# Designing a minibinder against a ferric uptake regulation protein

The target was the ferric uptake regulation protein from an unclassified Paludibacter.

Target sequence: MKEEPVQPSPIELFTEYLIRHKHRKTPERFAILEKIYGIDGHFNAEELYEQMQHEYRVSLATVYNTLDLLHDAALIVKHQFDGQPAQYEKALGSSMHNHSVCTVCGRIKEFTDKKILMAIKAKEFANFESTHYSLYIYGVCKKCQKKKKQIKKSI

Starting binder sequence: NNHSRKFRALLYKTAILALKAGRKDPEYAKRGRKLEKKADKSKDEEKAKKEIRKMKKELEKVLQ

The predicted pose of the binder on its target:
């Protein structure tokens, strides 16, 4: 066969999801999708809403509802820690990247590392074709380390 | 069919532009919201595509 499969765009994937699950295909939902896929890194719902207000009239309720749909469609990834707002990022496009997560404050930072990438690429999987990865490394950020040391000194 | 995929991409890109132009004039946002319903009712995809392209050009001038 000479046909190569065309990689569907996030818009095409979301459209198919909305049709299959009988959800309305509103411009607001696609504007939110487009905005998300223009963000490199993490965001919460309120940050997204505030950015949207510069260009669009969308309600916060619409933002939350659309995030739920996009998560169910596997177009975004959701990170949730106790006492912190949920954090999101696009699932496609830049799916090969690493995260450091502070278990104290919930702050997530992206990083690149050549050695980690090469090690993951060298891994062969039996009867499985890998497409992307996300790596999460949990620890305590410098700010929270300083706060812990300050509390220790005052006791 | 590939026409349906490309048609939908044009449709939603144009509707997003209309929503953006709605910041200047809410009537553009209303037209954008109607665009998808109008296209779903159309039996002539090429005619609908031509109308969407015309609206896209109008919106691009407004946003320029």
């Amino acid at each position: 066969m000479k046909e190569e499969p065309v990689q569907p765009s996030p818009i095409e994937l979301f459209t198919e999801y909305l049709i299959r699950h009988k959800h309305r295909k509103t411009p607001e939902r696609f504007a939110i999708l487009e905005k998300i896929y223009g963000i490199d890194g993490h965001f919460n719902a309120e940050e997204l809403y505030e950015q949207m207000q510069h260009e669009y009239r969308v309600s916060l309720a619409t933002v939350y509802n659309t995030l739920d749909l996009l998560h169910d469609a596997a177009l975004i990834v959701k990170h949730q820690f106790d006492g912190q707002p949920a954090q999101y990022e696009k699932a496609l496009g830049s799916s090969m990247h690493n995260h450091s997560v502070c278990t104290v404050c919930g702050r997530i930072k992206e990083f690149t590392d050549k050695k980690i990438l090469m090690a993951i690429k060298a891994k062969e999987f039996a009867n499985f074709e890998s497409t992307h990865y996300s790596l999460y490394i949990y620890g305590v950020c410098k700010k929270c380390q300083k706060k812990k040391k300050q509390i220790k000194k005052s006791i | 069919n590939n026409h349906s995929r490309k048609f939908r991409a044009l449709l939603y890109k144009t509707a997003i532009l209309a929503l953006k132009a709605g910041r200047k004039d809410p009537e553009y946002a209303k037209r954008g919201r109607k665009l998808e319903k109008k296209a779903d009712k159309s039996k002539d995809e090429e005619k609908a595509k031509k109308e969407i392209r015309k609206m896209k050009k109008e919106l691009e001038k407004v946003l320029q």

Every structure and binding outcome described here was predicted by computation rather than measured.

## Polar contacts on the first and second helices

The first candidate carried K20Q in the binder's first helix. Next to the starting design, it was predicted to bind the target worse. Binder Lys20 had rested against target Glu55 and formed a salt bridge with it, which neutral glutamine cannot do. That loss may have mattered, although the candidate could not be placed reliably on the target. The starting design remained the template, the best design so far and the basis for the next substitution.

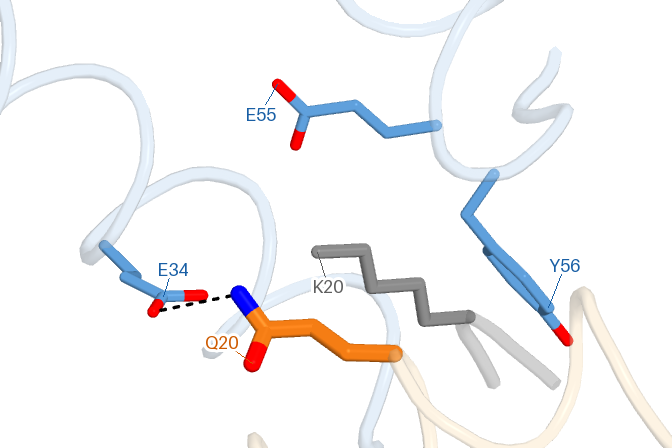
K20Q near target Glu34, Glu55 and Tyr56, with the old side chain in gray, the new one in orange and target residues in blue. Dashes in these pictures mark polar contacts in a single prediction; only those that persist from model to model count as bonds in the text.

Incorporating E36Q, in the second helix, boosted predicted affinity. Binder Glu36 had lain against target Lys25 and paired with its charge, whereas Gln36 made a hydrogen bond to that lysine's backbone. Giving up a salt bridge need not be costly, because a charged group pays heavily for shedding water, and this spot may have suited a neutral residue better. The candidate became the template.

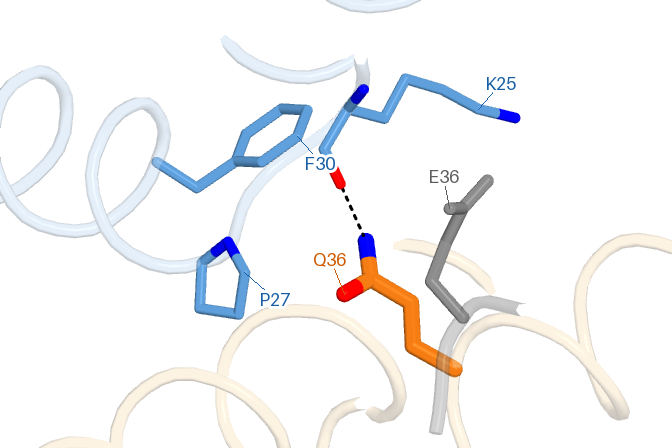
E36Q beside target Lys25, Pro27 and Phe30.

For R23S, in the first helix, computed affinity was lower than the template's. Binder Arg23 had hydrogen-bonded to the backbone of target Gln53 and His54 while lying against Glu55 and Tyr56. Serine only grazed target Glu55 and Arg57, and was probably too short to replace those contacts. The salt bridge between binder Arg33 and target Glu28 also disappeared.

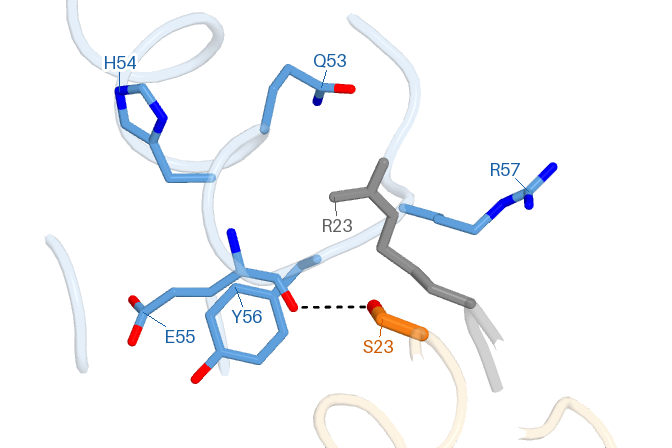
R23S with the target stretch from Gln53 to Arg57.

## The surface around target Pro27 and Phe30, and positions beyond it

Relative to the template, Y12H in the first helix weakened the predicted association. Binder Tyr12 had nestled against target Ile11 and Phe30, both hydrophobic. Histidine is smaller and more polar, so it plausibly covered that surface less well, but there was no dependable model of the new complex to confirm this.

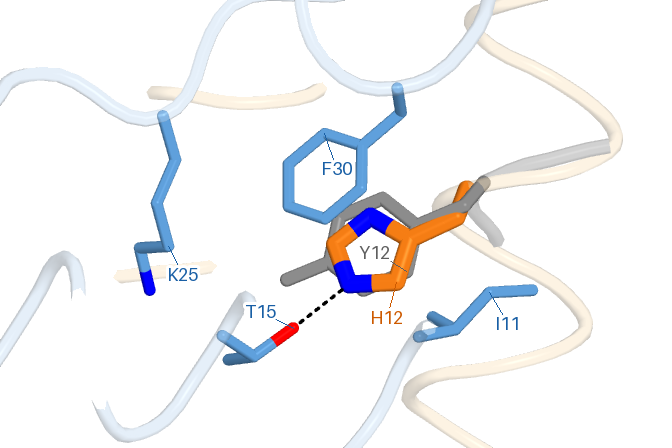
Y12H among target Ile11, Thr15, Lys25 and Phe30.

With N2R, the modelled complex seemed about as tightly bound as before. Position 2 lay in a loop at the binder's amino terminus, where neither asparagine nor arginine kept up any contact with the target. The added charge apparently found no partner, and the template kept Asn2.

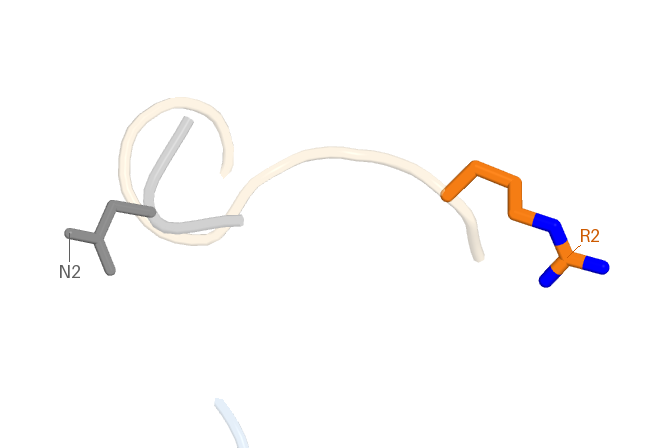
N2R, with the old binder laid onto the new pose and no target residue close enough to draw.

The R33T candidate, altered in the second helix, was predicted to bind worse than the template. Binder Arg33 had done two jobs, leaning on target Pro27 and forming a salt bridge with target Glu28. Short, uncharged threonine merely brushed the proline and made no bridge, which probably explained the decline.

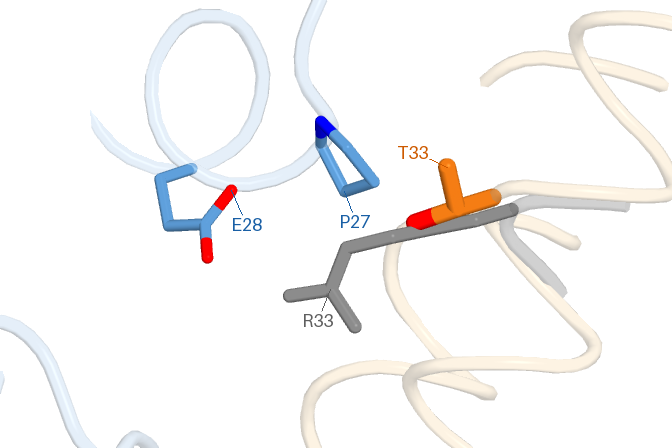
R33T next to target Pro27 and Glu28.

Incorporating Q36I raised predicted affinity greatly. Binder Gln36's hydrogen bond to the backbone of target Lys25 gave way to isoleucine packing along target Lys25, Thr26 and Pro27. A proline ring and the carbon chain of a lysine offer nonpolar surface even in a loop that looks polar by sequence. The progression from glutamate through glutamine to isoleucine suggested that this position rewarded hydrophobic character, and Ile36 was carried forward.

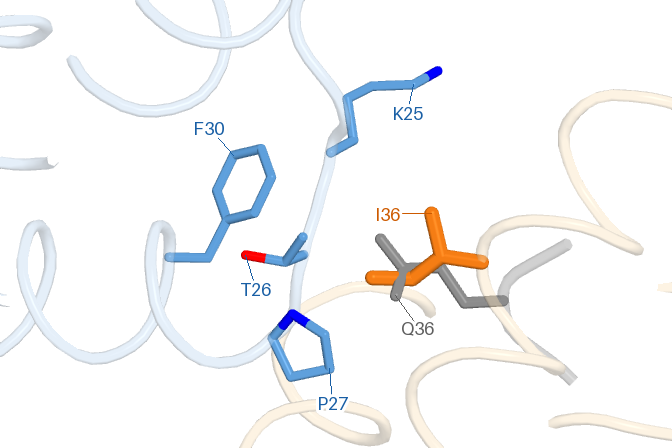
Q36I alongside target Lys25, Thr26, Pro27 and Phe30.

Candidate R23Y had lower expected affinity than the new template. Here binder Arg23 had hydrogen-bonded to the backbone of target Gln53 and Tyr56 and rested on Glu55 and Tyr56. Tyrosine kept these contacts, packed against target Arg57 and removed the nearby like charge, although a backbone hydrogen bond to that arginine was lost. The contacts did not clearly explain the result.

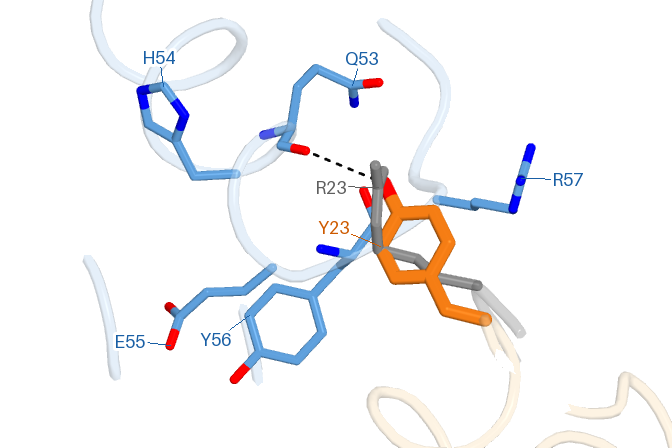
R23Y with target Gln53, His54, Glu55, Tyr56 and Arg57.

Relative to the template, Y12W strengthened the modelled association. Binder Tyr12 had touched target Ile11 and Phe30, while tryptophan kept Phe30 and reached target Lys25 and Thr26. Elsewhere, binder Arg5 gained packing with target Pro8 and a salt bridge with target Glu16, and binder Arg8 settled against target Thr15. Binder Ile36, however, lost its contacts with the target loop from Lys25 to Pro27. The larger ring may have helped both by covering more surface and by shifting how the helix sat. Trp12 joined Ile36 in the template.

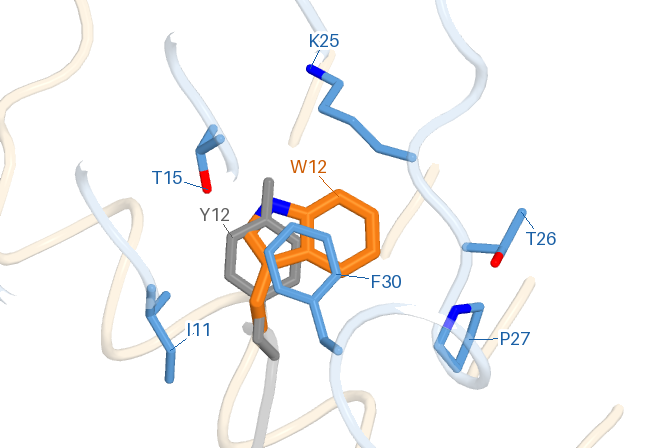
Y12W among target Ile11, Lys25, Thr26 and Phe30.

## The helix face at target Thr15

With R8Y, in the first helix, the predicted complex seemed far more loosely bound. Binder Arg8 had been in contact with target Thr15, and so was the tyrosine, leaving the large drop unexplained by contacts. One possibility was that a flexible, positive side chain suited a target helix bearing Glu12 and Glu16 better than a rigid ring did.

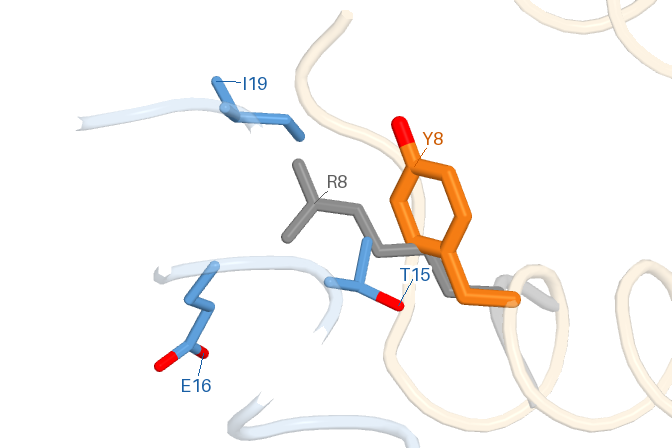
R8Y near target Thr15, Glu16 and Ile19.

Next to the template, the R8W candidate was computed to bind worse. Tryptophan also retained the contact with target Thr15. Binder Trp12 gained packing with target Ile11 and a hydrogen bond to target Thr15, and binder Ile36 again met target Pro27. In exchange, binder Arg5 left target Pro8 and binder Lys13 left target Ile11. New contacts thus did not guarantee a better design, and Arg8 stayed.

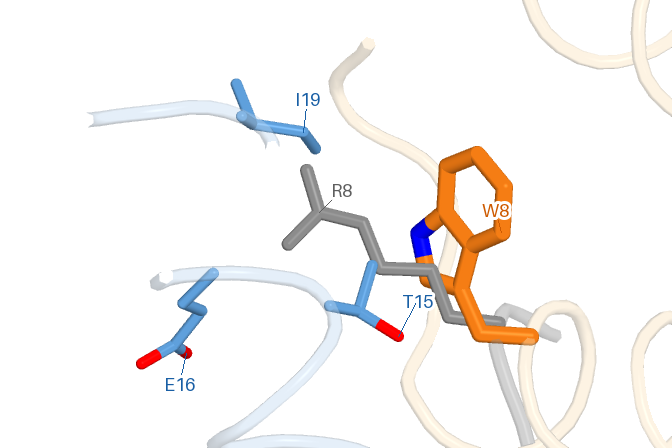
R8W near target Thr15, Glu16 and Ile19.

## Salt bridges to target Glu55, Glu28 and Lys25

Incorporating K20Y sharply reduced predicted affinity. In this template, binder Lys20 bridged to target Glu55 and lay against target Tyr56. Tyrosine removed the charge and added bulk, either of which could have hurt, but its placement was too uncertain for new contacts to be read.

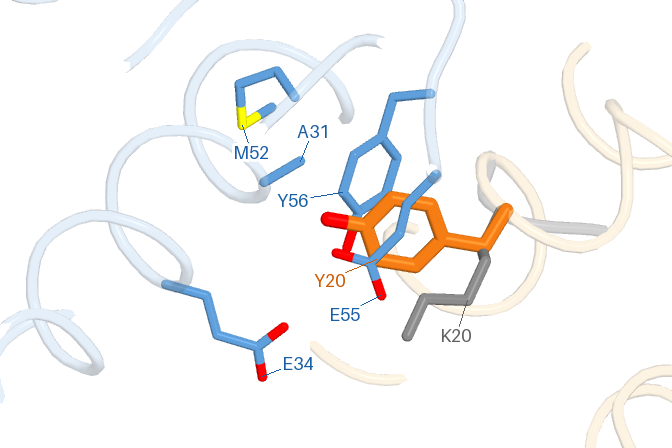
K20Y laid onto the earlier design's pose, near target Glu34, Met52, Glu55 and Tyr56.

For R33L, modelled affinity was far lower than the template's. No trustworthy arrangement of the complex emerged. Leucine could in principle have replaced binder Arg33's packing against target Pro27, but not its salt bridge with target Glu28. Together with the threonine result, this pointed to a need for charge as well as reach.

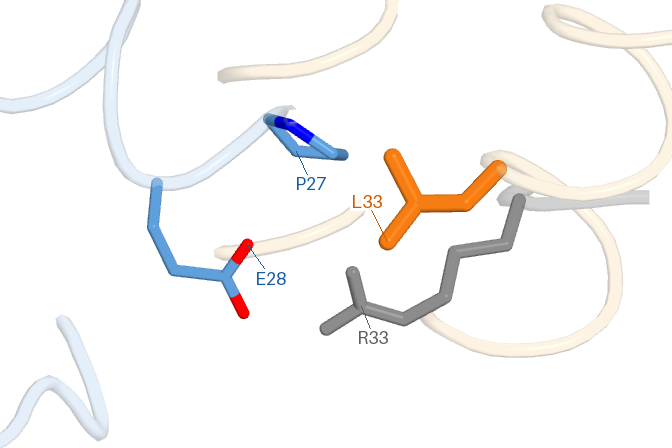
R33L laid onto the earlier design's pose, beside target Pro27 and Glu28.

Relative to the template, D40E in the second helix left the predicted association essentially unchanged. Binder Asp40 had formed a salt bridge with target Lys25, and the longer glutamate preserved it. Binder Trp12 and Ile36 both gained contact with target Pro27, without evident benefit. The template kept Asp40.

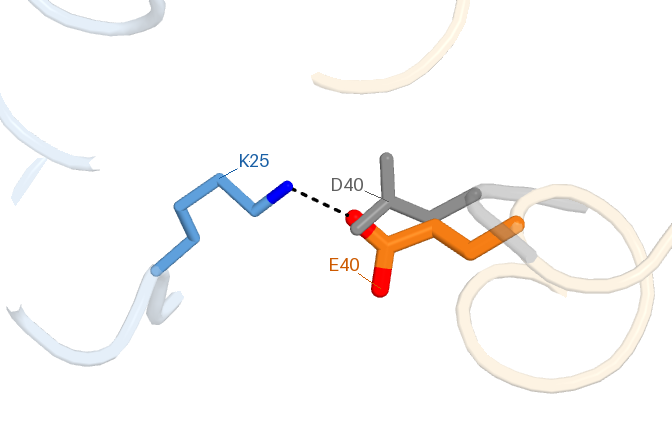
D40E with target Lys25.

With D40N, the computed complex seemed much more loosely bound. Asparagine is nearly the size of aspartate but lacks the charge needed for a salt bridge with target Lys25, and the candidate found no reliable position on the target. Read beside D40E, this suggested that negative charge mattered more than exact length at binder position 40.

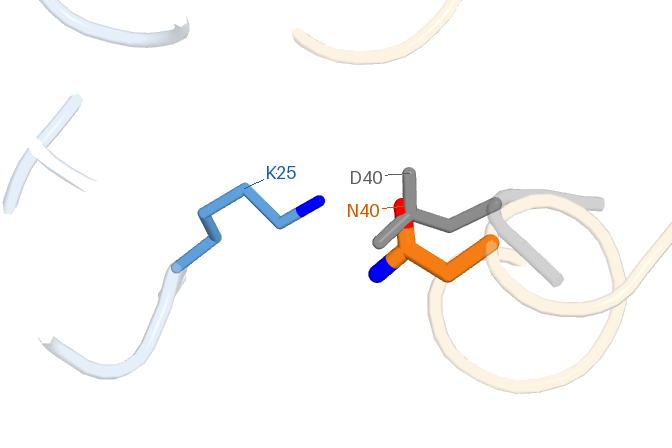
D40N laid onto the earlier design's pose, with target Lys25.

## Around target Tyr56

Next to the template, the K20R candidate was predicted to bind far worse. Arginine kept the positive charge, but the model was too uncertain to show whether it kept binder Lys20's contacts with target Glu55 and Tyr56. Since glutamine, tyrosine and arginine all fell short, the site may have required lysine's slim shape and compact charged tip together.

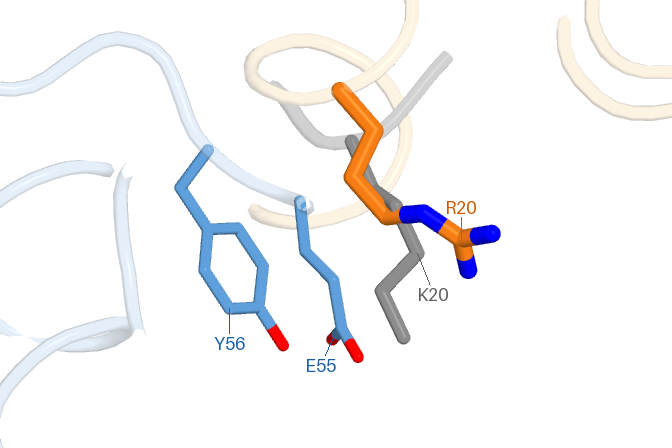
K20R near target Glu55 and Tyr56.

Incorporating L19F, in the first helix, greatly reduced expected affinity. Binder Leu19 had fitted against target Pro27, Glu28 and Tyr56. Phenylalanine touched these and also target Ala31 and Val58, while binder Arg5 lost contact with target Pro8. The ring may have been too bulky to let the helix sit well, although the contacts alone did not establish this. Leu19 stayed.

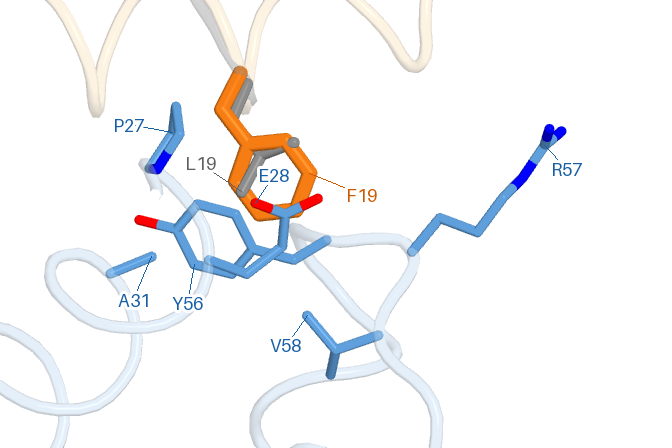
L19F among target Pro27, Glu28, Ala31, Tyr56 and Val58.

## The interface as a whole

The best design was the Y12W candidate, which differed from the start by Y12W and E36I, the latter reached by way of glutamine. It was predicted to bind far better than the starting design, and its interface was modelled with confidence.

Final binder sequence: NNHSRKFRALLWKTAILALKAGRKDPEYAKRGRKLIKKADKSKDEEKAKKEIRKMKKELEKVLQ

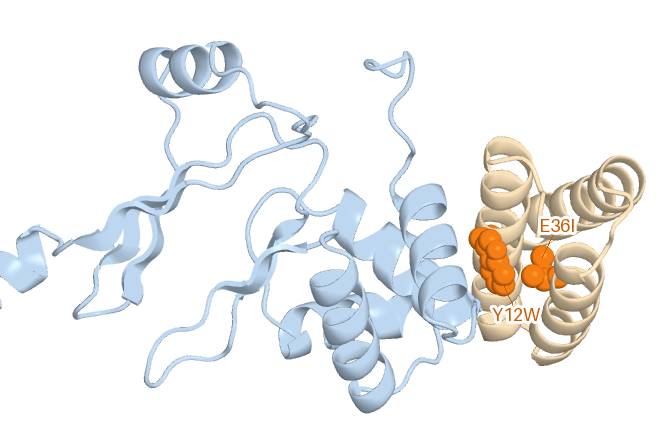
The final complex, with the target in pale blue, the binder in pale orange and the side chains that differ from the start as orange spheres.

The predictions favored a hydrophobic center on the binder's first helix. Position 12 did best with a large aromatic, tryptophan, against target Lys25, Thr26 and Phe30, while position 19 preferred leucine to a bulkier ring. Between them, binder Ala15 met target Pro27, and binder Ile16 met target Phe30, Ala31, Glu34 and Tyr56, though neither position was varied. On the second helix, nonpolar isoleucine was favored at position 36, even though it made no steady target contact in the final model.

Around that center, the predictions favored particular charged side chains on the binder: Lys20 for target Glu55, Arg33 for target Glu28, either acidic residue at position 40 for target Lys25, Arg23 for the target backbone at Gln53, and Arg8 beside target Thr15. Binder Arg5 also paired with target Glu16, but was never tested. The changes to avoid, by these predictions, were neutral residues at binder positions 20, 33 and 40, arginine at 20, serine at 23, histidine at 12, and aromatic rings at 8, 19, 20 and 23.